# Minibinder design against an actinomycete DUF4186 protein

A helical phenylalanine, set between a proline and an arginine, is the most distinctive residue of this site on a DUF4186 domain-containing protein from Actinomycetes. Around it lie several more arginines and a loop carrying glycine, glutamine and tyrosine. The starting design was a 66-residue minibinder that met this surface with two helices and its C-terminal loop.

Target sequence: MTSSPDPRSLDQLLDALARQPFRARFHLRGRDRATAGLKGPATLRWHAYDLIAKRLAPAEPYKDGRQTPYRGHPVFVAQHATATCCRSCLQRWHGIPKGRTLTRDEHVYVVDVICHWIAREMAGGAFSGQDPCRADPDHEIS

Starting binder: MSKSEKASEFNVTMEKYHNAAHYITKRILEKLGFSPSEIEEILEVLDDSFLDNIEALMEYLGFSDY

Predicted starting complex, target first:
Amino acid sequence: MTSSPDPRSLDQLLDALARQPFRARFHLRGRDRATAGLKGPATLRWHAYDLIAKRLAPAEPYKDGRQTPYRGHPVFVAQHATATCCRSCLQRWHGIPKGRTLTRDEHVYVVDVICHWIAREMAGGAFSGQDPCRADPDHEIS
Amino acid sequence: MSKSEKASEFNVTMEKYHNAAHYITKRILEKLGFSPSEIEEILEVLDDSFLDNIEALMEYLGFSDY
Repeated sequence: MTSSPDPRSLDQLLDALARQPFRARFHLRGRDRATAGLKGPATLRWHAYDLIAKRLAPAEPYKDGRQTPYRGHPVFVAQHATATCCRSCLQRWHGIPKGRTLTRDEHVYVVDVICHWIAREMAGGAFSGQDPCRADPDHEIS
Repeated sequence: MSKSEKASEFNVTMEKYHNAAHYITKRILEKLGFSPSEIEEILEVLDDSFLDNIEALMEYLGFSDY
């Protein structure tokens, strides 16, 4: 039923999330940014898939009540920025019901969202005033 | 409520509280006459400090990861 979102849909969702002050505070900085750069996108995708399988996908993740850390791994930061950090957030922002294990398509979708956010973050970063990837979108043509 | 449900609701509640505190503080700083750029810088400091406080509370309540 649900197909994978196109990149424009993901960009619109991520922009909406970034308008929330809480979600806007999550950026790859320091050690987490360095880890993301060192590992690269293919490795991070596998890490995201494995972490989501263990920590988010089950019908009742972490029965001991533990929550996704705010930092310590690029995937954890991305989960908070994208509202894929817990099943309640996943339901509220992504429409994926809690109370059951994620389907394979839902699992892939969550990983896609996380990896897309990481890619945008590494391309643009949190550096205001220095955004070479967005320095001149019209480049004198406008 | 299960511990997992309490932790989830706590996280959602703290997110909403953070957003509310951000906008209330922004409004106060505007009334005090700070410029938009000054307000942005102050809110970044406040928001980062708020995350640290939420993290400490999650640890205290036993909701944090290992």

Every structure here, and every gain, loss or lack of change, was estimated by computation rather than measured. Each step edited the best design so far, called the parent, and was compared with it.

## Step 1: A7→S + Y23→N

A7→S + Y23→N scored above the starting design. In the binder's first helix, A7 had simply rested against target G65 and Q67. Serine added a small hydroxyl and hydrogen-bonded to the G65 backbone, while both its side chain and its backbone bonded to Q67. Further along the helix, N23 gave up the tyrosine's contact with target P21, and in the tail, binder Y66 settled against target P69.

The new hydrogen bonds are a plausible source of the gain, although neither edit was tested alone. Both were carried forward.

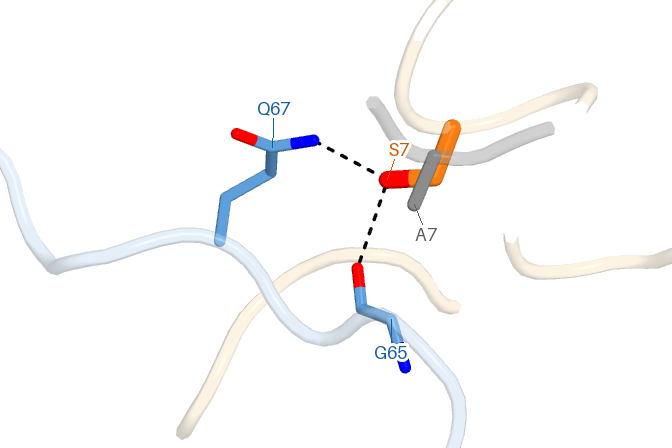
A7→S beside target G65 and Q67, with the old side chain in gray, the new one in orange and target residues in blue. In every panel, a dashed line is a polar contact in that particular model; the text goes by what most predictions agree on, which may be fewer bonds.

## Step 2: D52→Q

With D52→Q, predicted affinity decreased sharply. D52, in the binder's second helix, only grazed target R71 in the parent, and the glutamine variant could not be placed reliably on the target. Removing a negative charge near an arginine may have mattered, but so light a contact hardly explains the size of the drop.

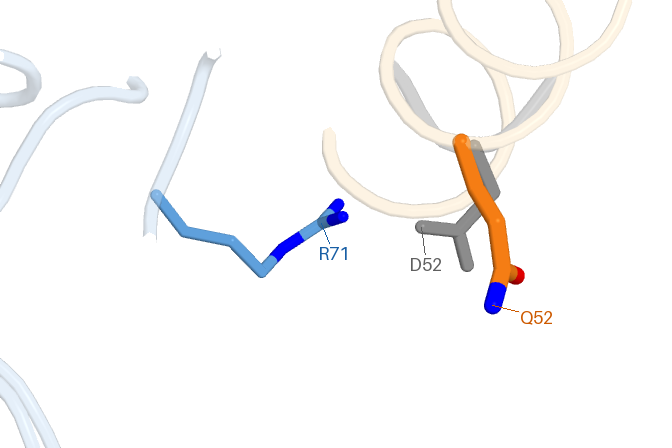
D52→Q near target R71, with the variant laid onto the parent's pose.

## Step 3: E55→K

E55→K underperformed the parent in silico. The glutamate, also in the second helix, had formed a salt bridge with target R71. Lysine could not make that pairing and instead lay against target F22 and Y70, with the binder in a different pose. Reversing the charge opposite an arginine probably cost more than the new packing returned.

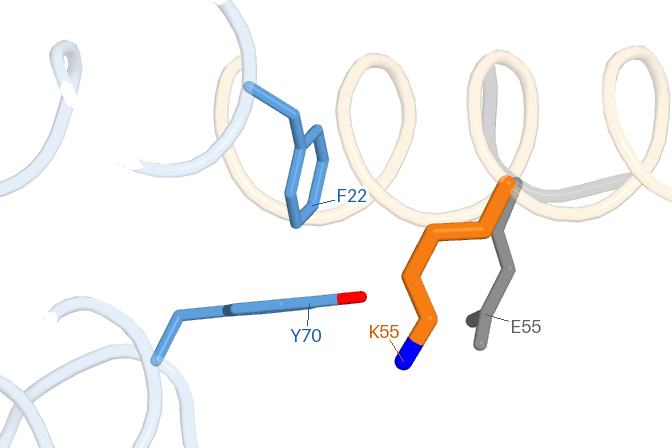
E55→K with target F22 and Y70, the old binder laid onto the new pose.

## Step 4: N11→F + E44→L

The pair N11→F + E44→L scored far below the parent. N11, in the binder's first helix, had brushed target Q67, C86 and C89, and E44, in the second, had brushed target R25. With both polar side chains made hydrophobic, no dependable pose emerged. Crowding by the ring and loss of an acid near an arginine are both possible causes.

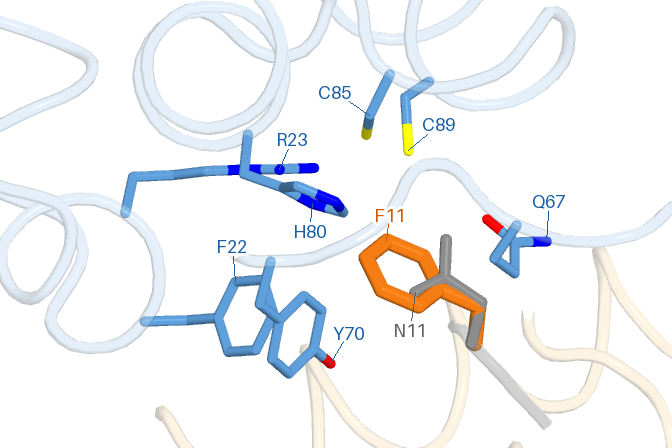
N11→F among target residues including F22, Q67, Y70 and C89.

## Step 5: L51→Y + F63→W

L51→Y + F63→W was predicted to impair binding severely. L51 sat in the middle of the binder's second helix, against target F22, R25, F26 and Y70. F63, in the binder's tail, made a backbone-to-backbone hydrogen bond with target Q67. The variant's placement was too uncertain to show new contacts. Both edits added bulk, and a snug aromatic patch may not have had room for tyrosine, but the tryptophan could also have been responsible.

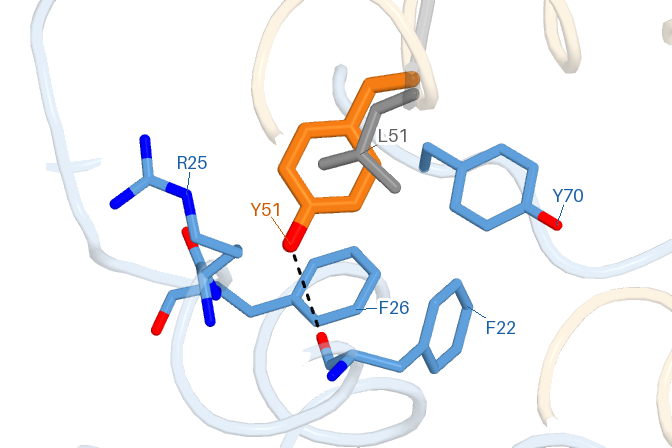
L51→Y facing target F22, R25, F26 and Y70.

## Step 6: K3→H + S7→L

Predicted affinity decreased with K3→H + S7→L. Near the start of the binder's first helix, histidine kept the lysine's contact with target D64 and also touched G65. Leucine lay against target G65, R66 and Q67 but lost the serine's hydrogen bonds. Elsewhere, binder N11 gained a hydrogen bond to Q67, and binder M58 left target Y70.

The result fits a preference for a small polar residue at position 7, although histidine's weaker positive charge near D64 may have contributed.

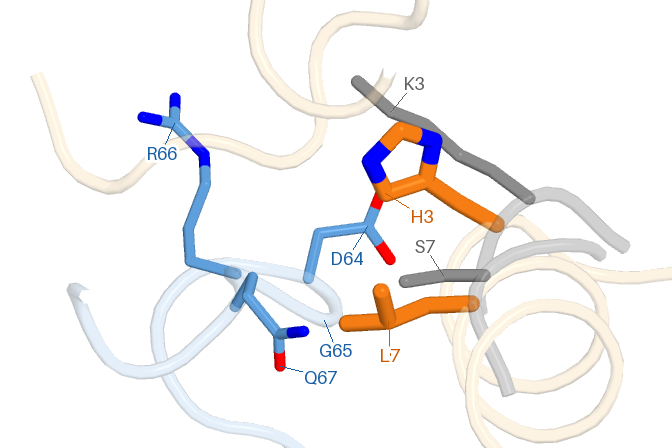
K3→H + S7→L along target D64, G65, R66 and Q67.

## Step 7: H22→M

The H22→M variant scored below the parent. The histidine ring, late in the binder's first helix, had rested on target P21. Methionine found no lasting contact, and the binder adopted another pose. Flat rings often stack well on proline, which a flexible chain may have been unable to imitate.

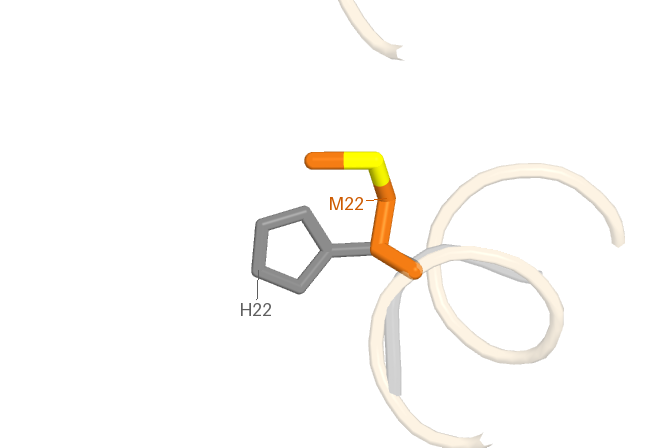
H22→M, with the old binder laid onto the new pose and no target residue close enough to be drawn.

## Step 8: D47→Q

D47→Q underperformed by a wide margin in silico. D47, in the binder's second helix, had lain against target R25, and the variant had no trustworthy pose. Although the aspartate had not formed a salt bridge, its charge may still have helped to offset the arginine, something a longer, neutral amide could not do.

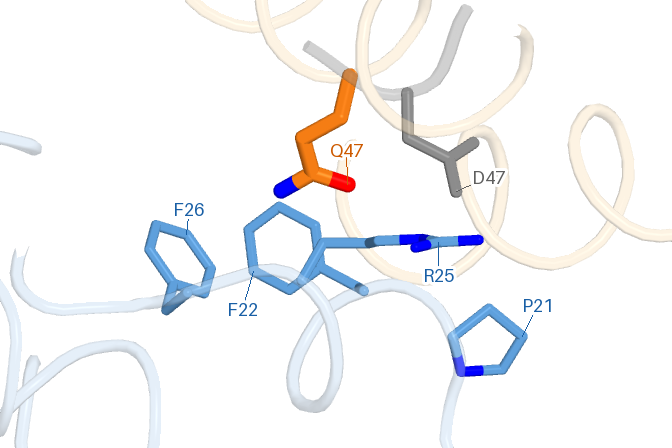
D47→Q near target P21, F22, R25 and F26.

## Step 9: N11→S + E44→K

N11→S + E44→K lowered predicted affinity substantially. Serine retained only a faint contact with target Q67, whereas the asparagine had also reached C86 and C89. Lysine lost the glutamate's slight contact with target R25. Packing loosened elsewhere too: binder L51 left target F22, binder M58 left Y70, and binder Y66 left P69.

As in step 4, positions 11 and 44 changed together, so it remained unclear which mattered more.

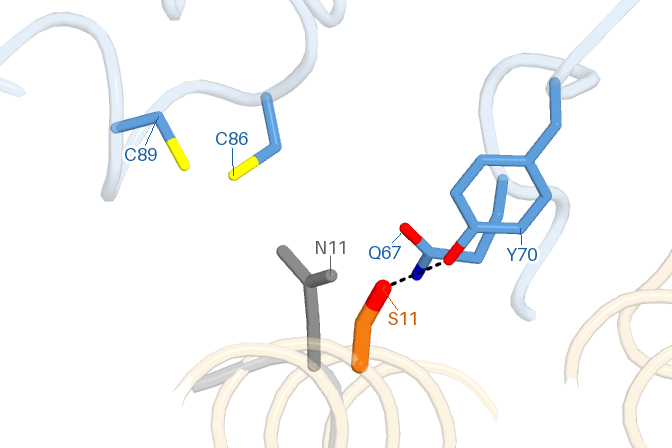
N11→S near target Q67, Y70, C86 and C89.

## Step 10: E15→R + I54→R

Combining E15→R + I54→R gave a design that scored far below the parent. E15, in the binder's first helix, had packed against target F22 and formed salt bridges with target R23 and R92. I54 had met F22 from the second helix. No reliable complex was obtained. Repulsion from the target's arginines and a charge forced against its phenylalanine are both reasonable explanations.

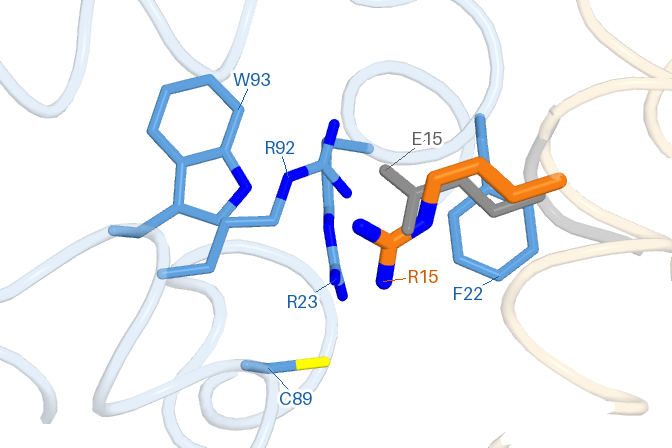
E15→R near target F22, R23 and R92, with the variant laid onto the parent's pose.

## Step 11: D52→Y

D52→Y was predicted to weaken binding greatly. It replaced the aspartate that skimmed target R71 and, like glutamine in step 2, left the pose unresolved. Two quite different neutral residues had now fared alike, which suggests that the aspartate's charge or small size mattered more than its sparse contacts implied.

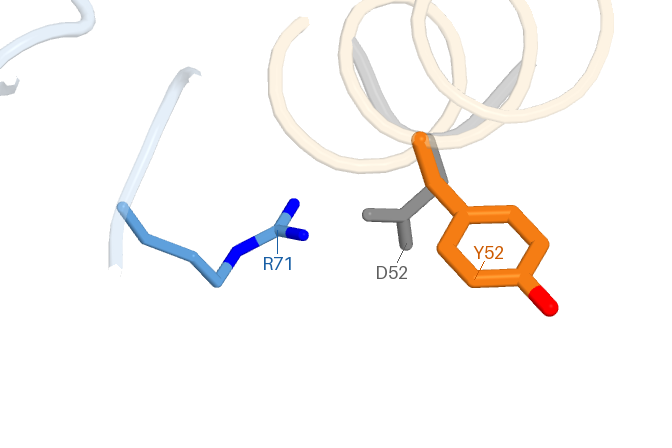
D52→Y near target R71, with the variant laid onto the parent's pose.

## Step 12: K3→G

A large decrease in predicted affinity followed K3→G. The binder's lysine had rested against target D64, and without it the binder could not be positioned with any certainty. Glycine removed both that side-chain contact and a positive charge near an acid. It may also have loosened the first turn of the helix.

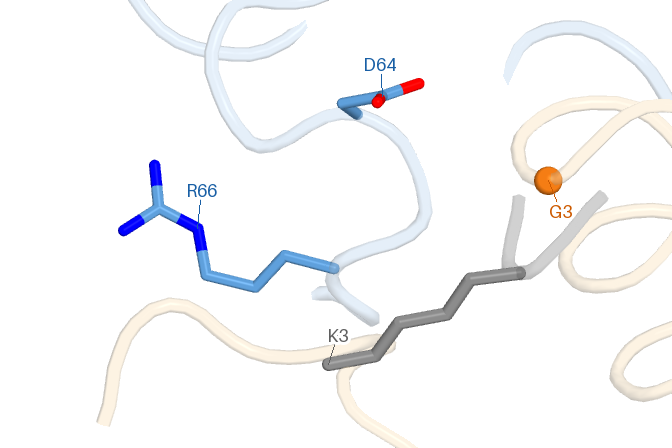
K3→G near target D64 and R66.

## Step 13: K3→P + D48→Y

K3→P + D48→Y heavily underperformed the parent in silico. Proline displaced the lysine beside target D64, while tyrosine, in the binder's second helix, removed the acid that had formed a salt bridge with target R25. The model settled on no credible pose. Since an edit at position 3 alone had caused a large drop in step 12, this result says little about position 48 itself.

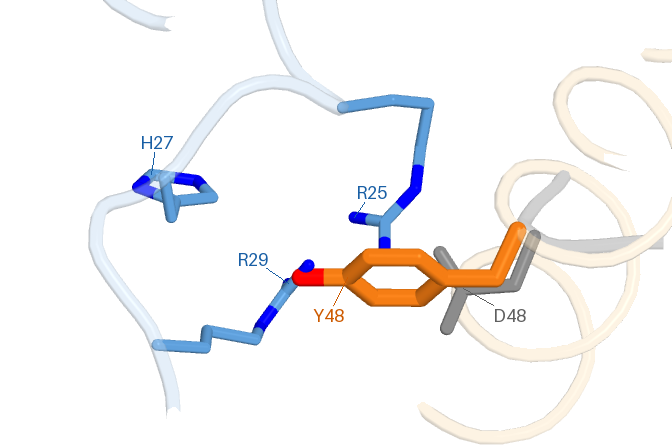
D48→Y near target R25, H27 and R29, with the variant laid onto the parent's pose.

## Step 14: M58→I

M58→I outperformed the parent in silico. Toward the end of the binder's second helix, isoleucine packed against target Q67 and Y70 just as methionine had. On the first helix, N11 gained a hydrogen bond to Q67, and E15 added packing against target R23. A shorter, stiffer hydrophobic side chain may have let the binder seat more closely. The edit was kept in the new parent.

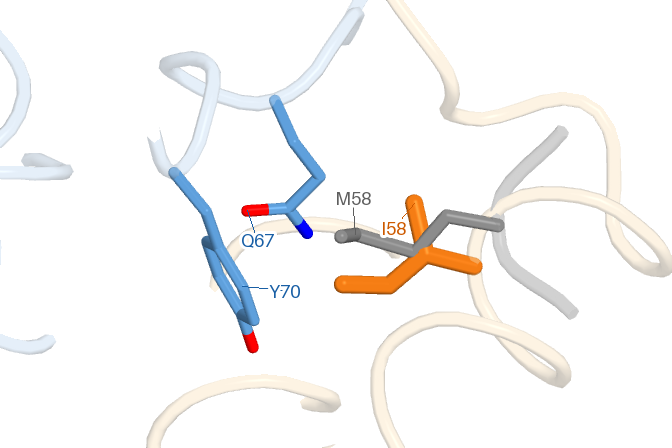
M58→I against target Q67 and Y70.

## Step 15: H18→F

H18→F was predicted to improve binding. The histidine, in the binder's first helix, had touched target P21 and F22. Phenylalanine kept both contacts and extended to target R25, and binder F63 gained packing against Q67. In exchange, binder S8 lost a hydrogen bond to the backbone of target S88, and binder E9 lost its hydrogen bond to S88 and its salt bridge with target K98.

A nonpolar ring probably suited the proline and phenylalanine well enough to outweigh those losses. This variant became the parent.

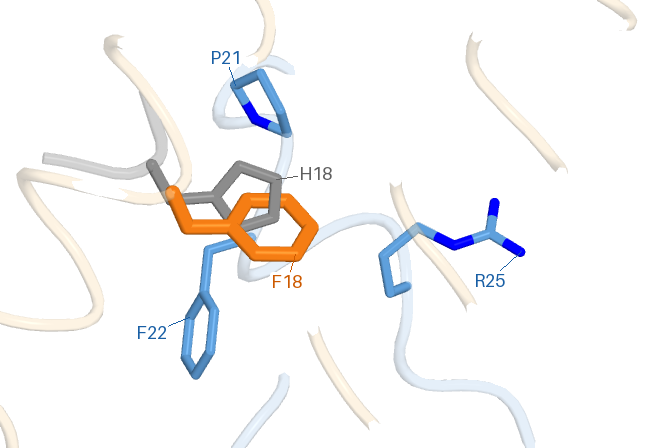
H18→F against target P21, F22 and R25.

## Step 16: F10→Q

F10→Q scored far below the parent. F10, in the binder's first helix, had made only glancing contact with target Q67, and glutamine made none that persisted. The pose shifted, separating binder K3 from target D64 and breaking S7's hydrogen bond to the target G65 backbone and its backbone bond to Q67. Binder S8 bonded to D64 instead, and N11 bonded to and packed against G65.

The phenylalanine may have served mainly to support the binder's fold and hold the helix in register.

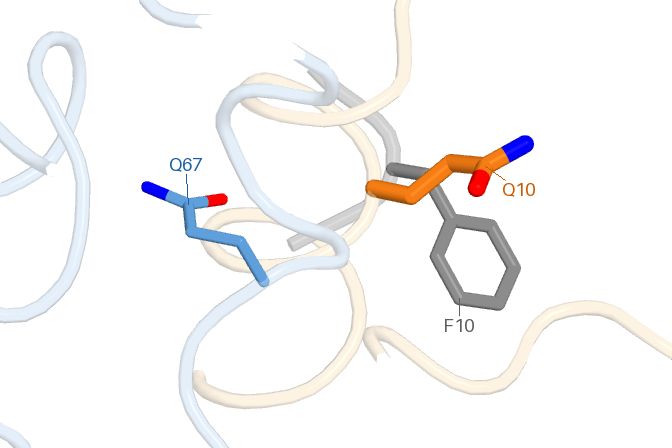
F10→Q near target Q67.

## Step 17: M1→R + K16→E

With M1→R + K16→E, predicted affinity fell steeply. M1, at the binder's N-terminus, had no stable target contact. K16, in the first helix, sat close to the like-charged target R92, so glutamate might have been expected to help, yet the variant yielded no convincing pose. The contacts do not explain this, and the two edits were not tested separately.

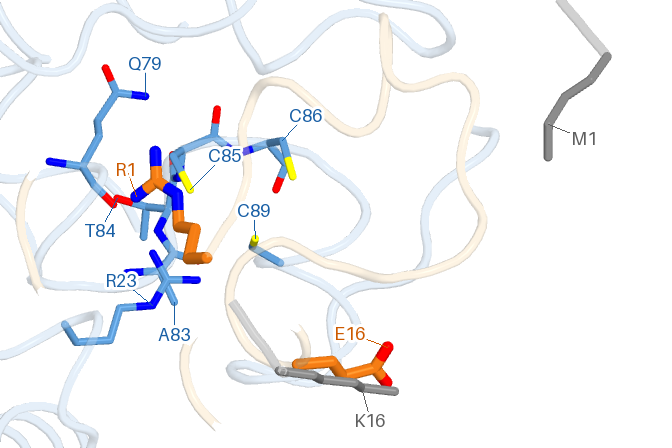
M1→R + K16→E with target residues including R23, C86 and C89, the variant laid onto the parent's pose.

## Step 18: E55→Y + I58→Q

E55→Y + I58→Q was predicted to impair binding considerably. Tyrosine lay against target Y70 and R71 but lost the glutamate's salt bridge. Glutamine kept the isoleucine's packing and added hydrogen bonds to target Q67 and the backbone of T68 and Y70. Binder N11, D48 and L51 gained contacts with target Y70, R29 and R25, respectively. Meanwhile, binder K3 left target D64, S8 lost its hydrogen bond to target S88, and N19 lost its bond to target Q20.

The added contacts did not compensate. Loss of the R71 salt bridge, shared with step 3, is one likely factor, and burying a polar residue at position 58 may be another.

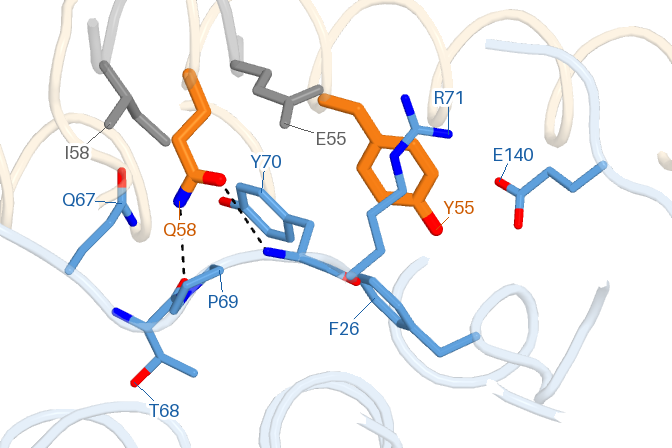
E55→Y + I58→Q beside target residues including Q67, T68, Y70 and R71.

## The resulting design

The best design came from step 15 and carried A7→S + H18→F + Y23→N + M58→I. It scored far above the starting design, and its interface was predicted with confidence.

Final binder: MSKSEKSSEFNVTMEKYFNAAHNITKRILEKLGFSPSEIEEILEVLDDSFLDNIEALIEYLGFSDY

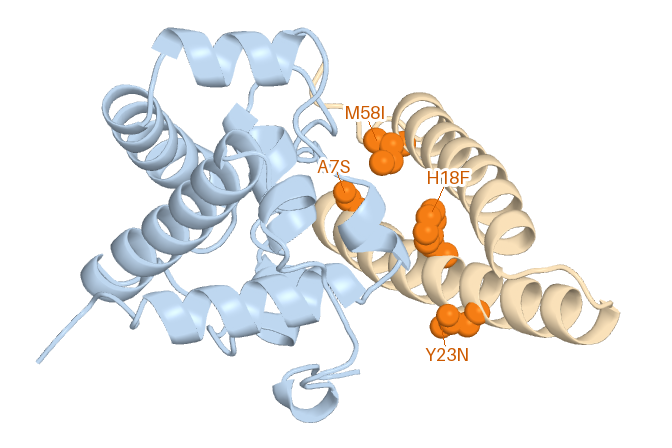
The final complex, with the target in pale blue, the binder in pale orange and side chains that differ from the start as orange spheres.

## What the target wants from a binder

The predictions favor a hydrophobic center over target P21, F22, F26 and Y70. The binder supplied it with phenylalanine at 18, leucine at 51 and isoleucine at 58, with a histidine ring at 22 resting on P21. The preferences at 18, 22 and 58 each rest on a single-edit comparison.

Around that center, they favor acids facing the target's arginines: binder E15 for R23 and R92, D47 and D48 for R25, D52 and E55 for R71, and D65 for R55. The evidence is most direct at 47, 52 and 55.

Along the target loop from D64 to Q67, the modelled fit favors lysine at binder position 3 and a small hydrogen-bonding residue at 7, assisted by N11 and the backbone of F63. Binder N19 provided similar polar contacts with target Q20 and the F22 backbone.

The predictions argue against neutralizing or reversing the interface acids, and more tentatively against enlarging L51 or placing polar or charged residues at 54 and 58. They also discourage treating lightly contacting residues, such as binder F10 and D52, as free to change.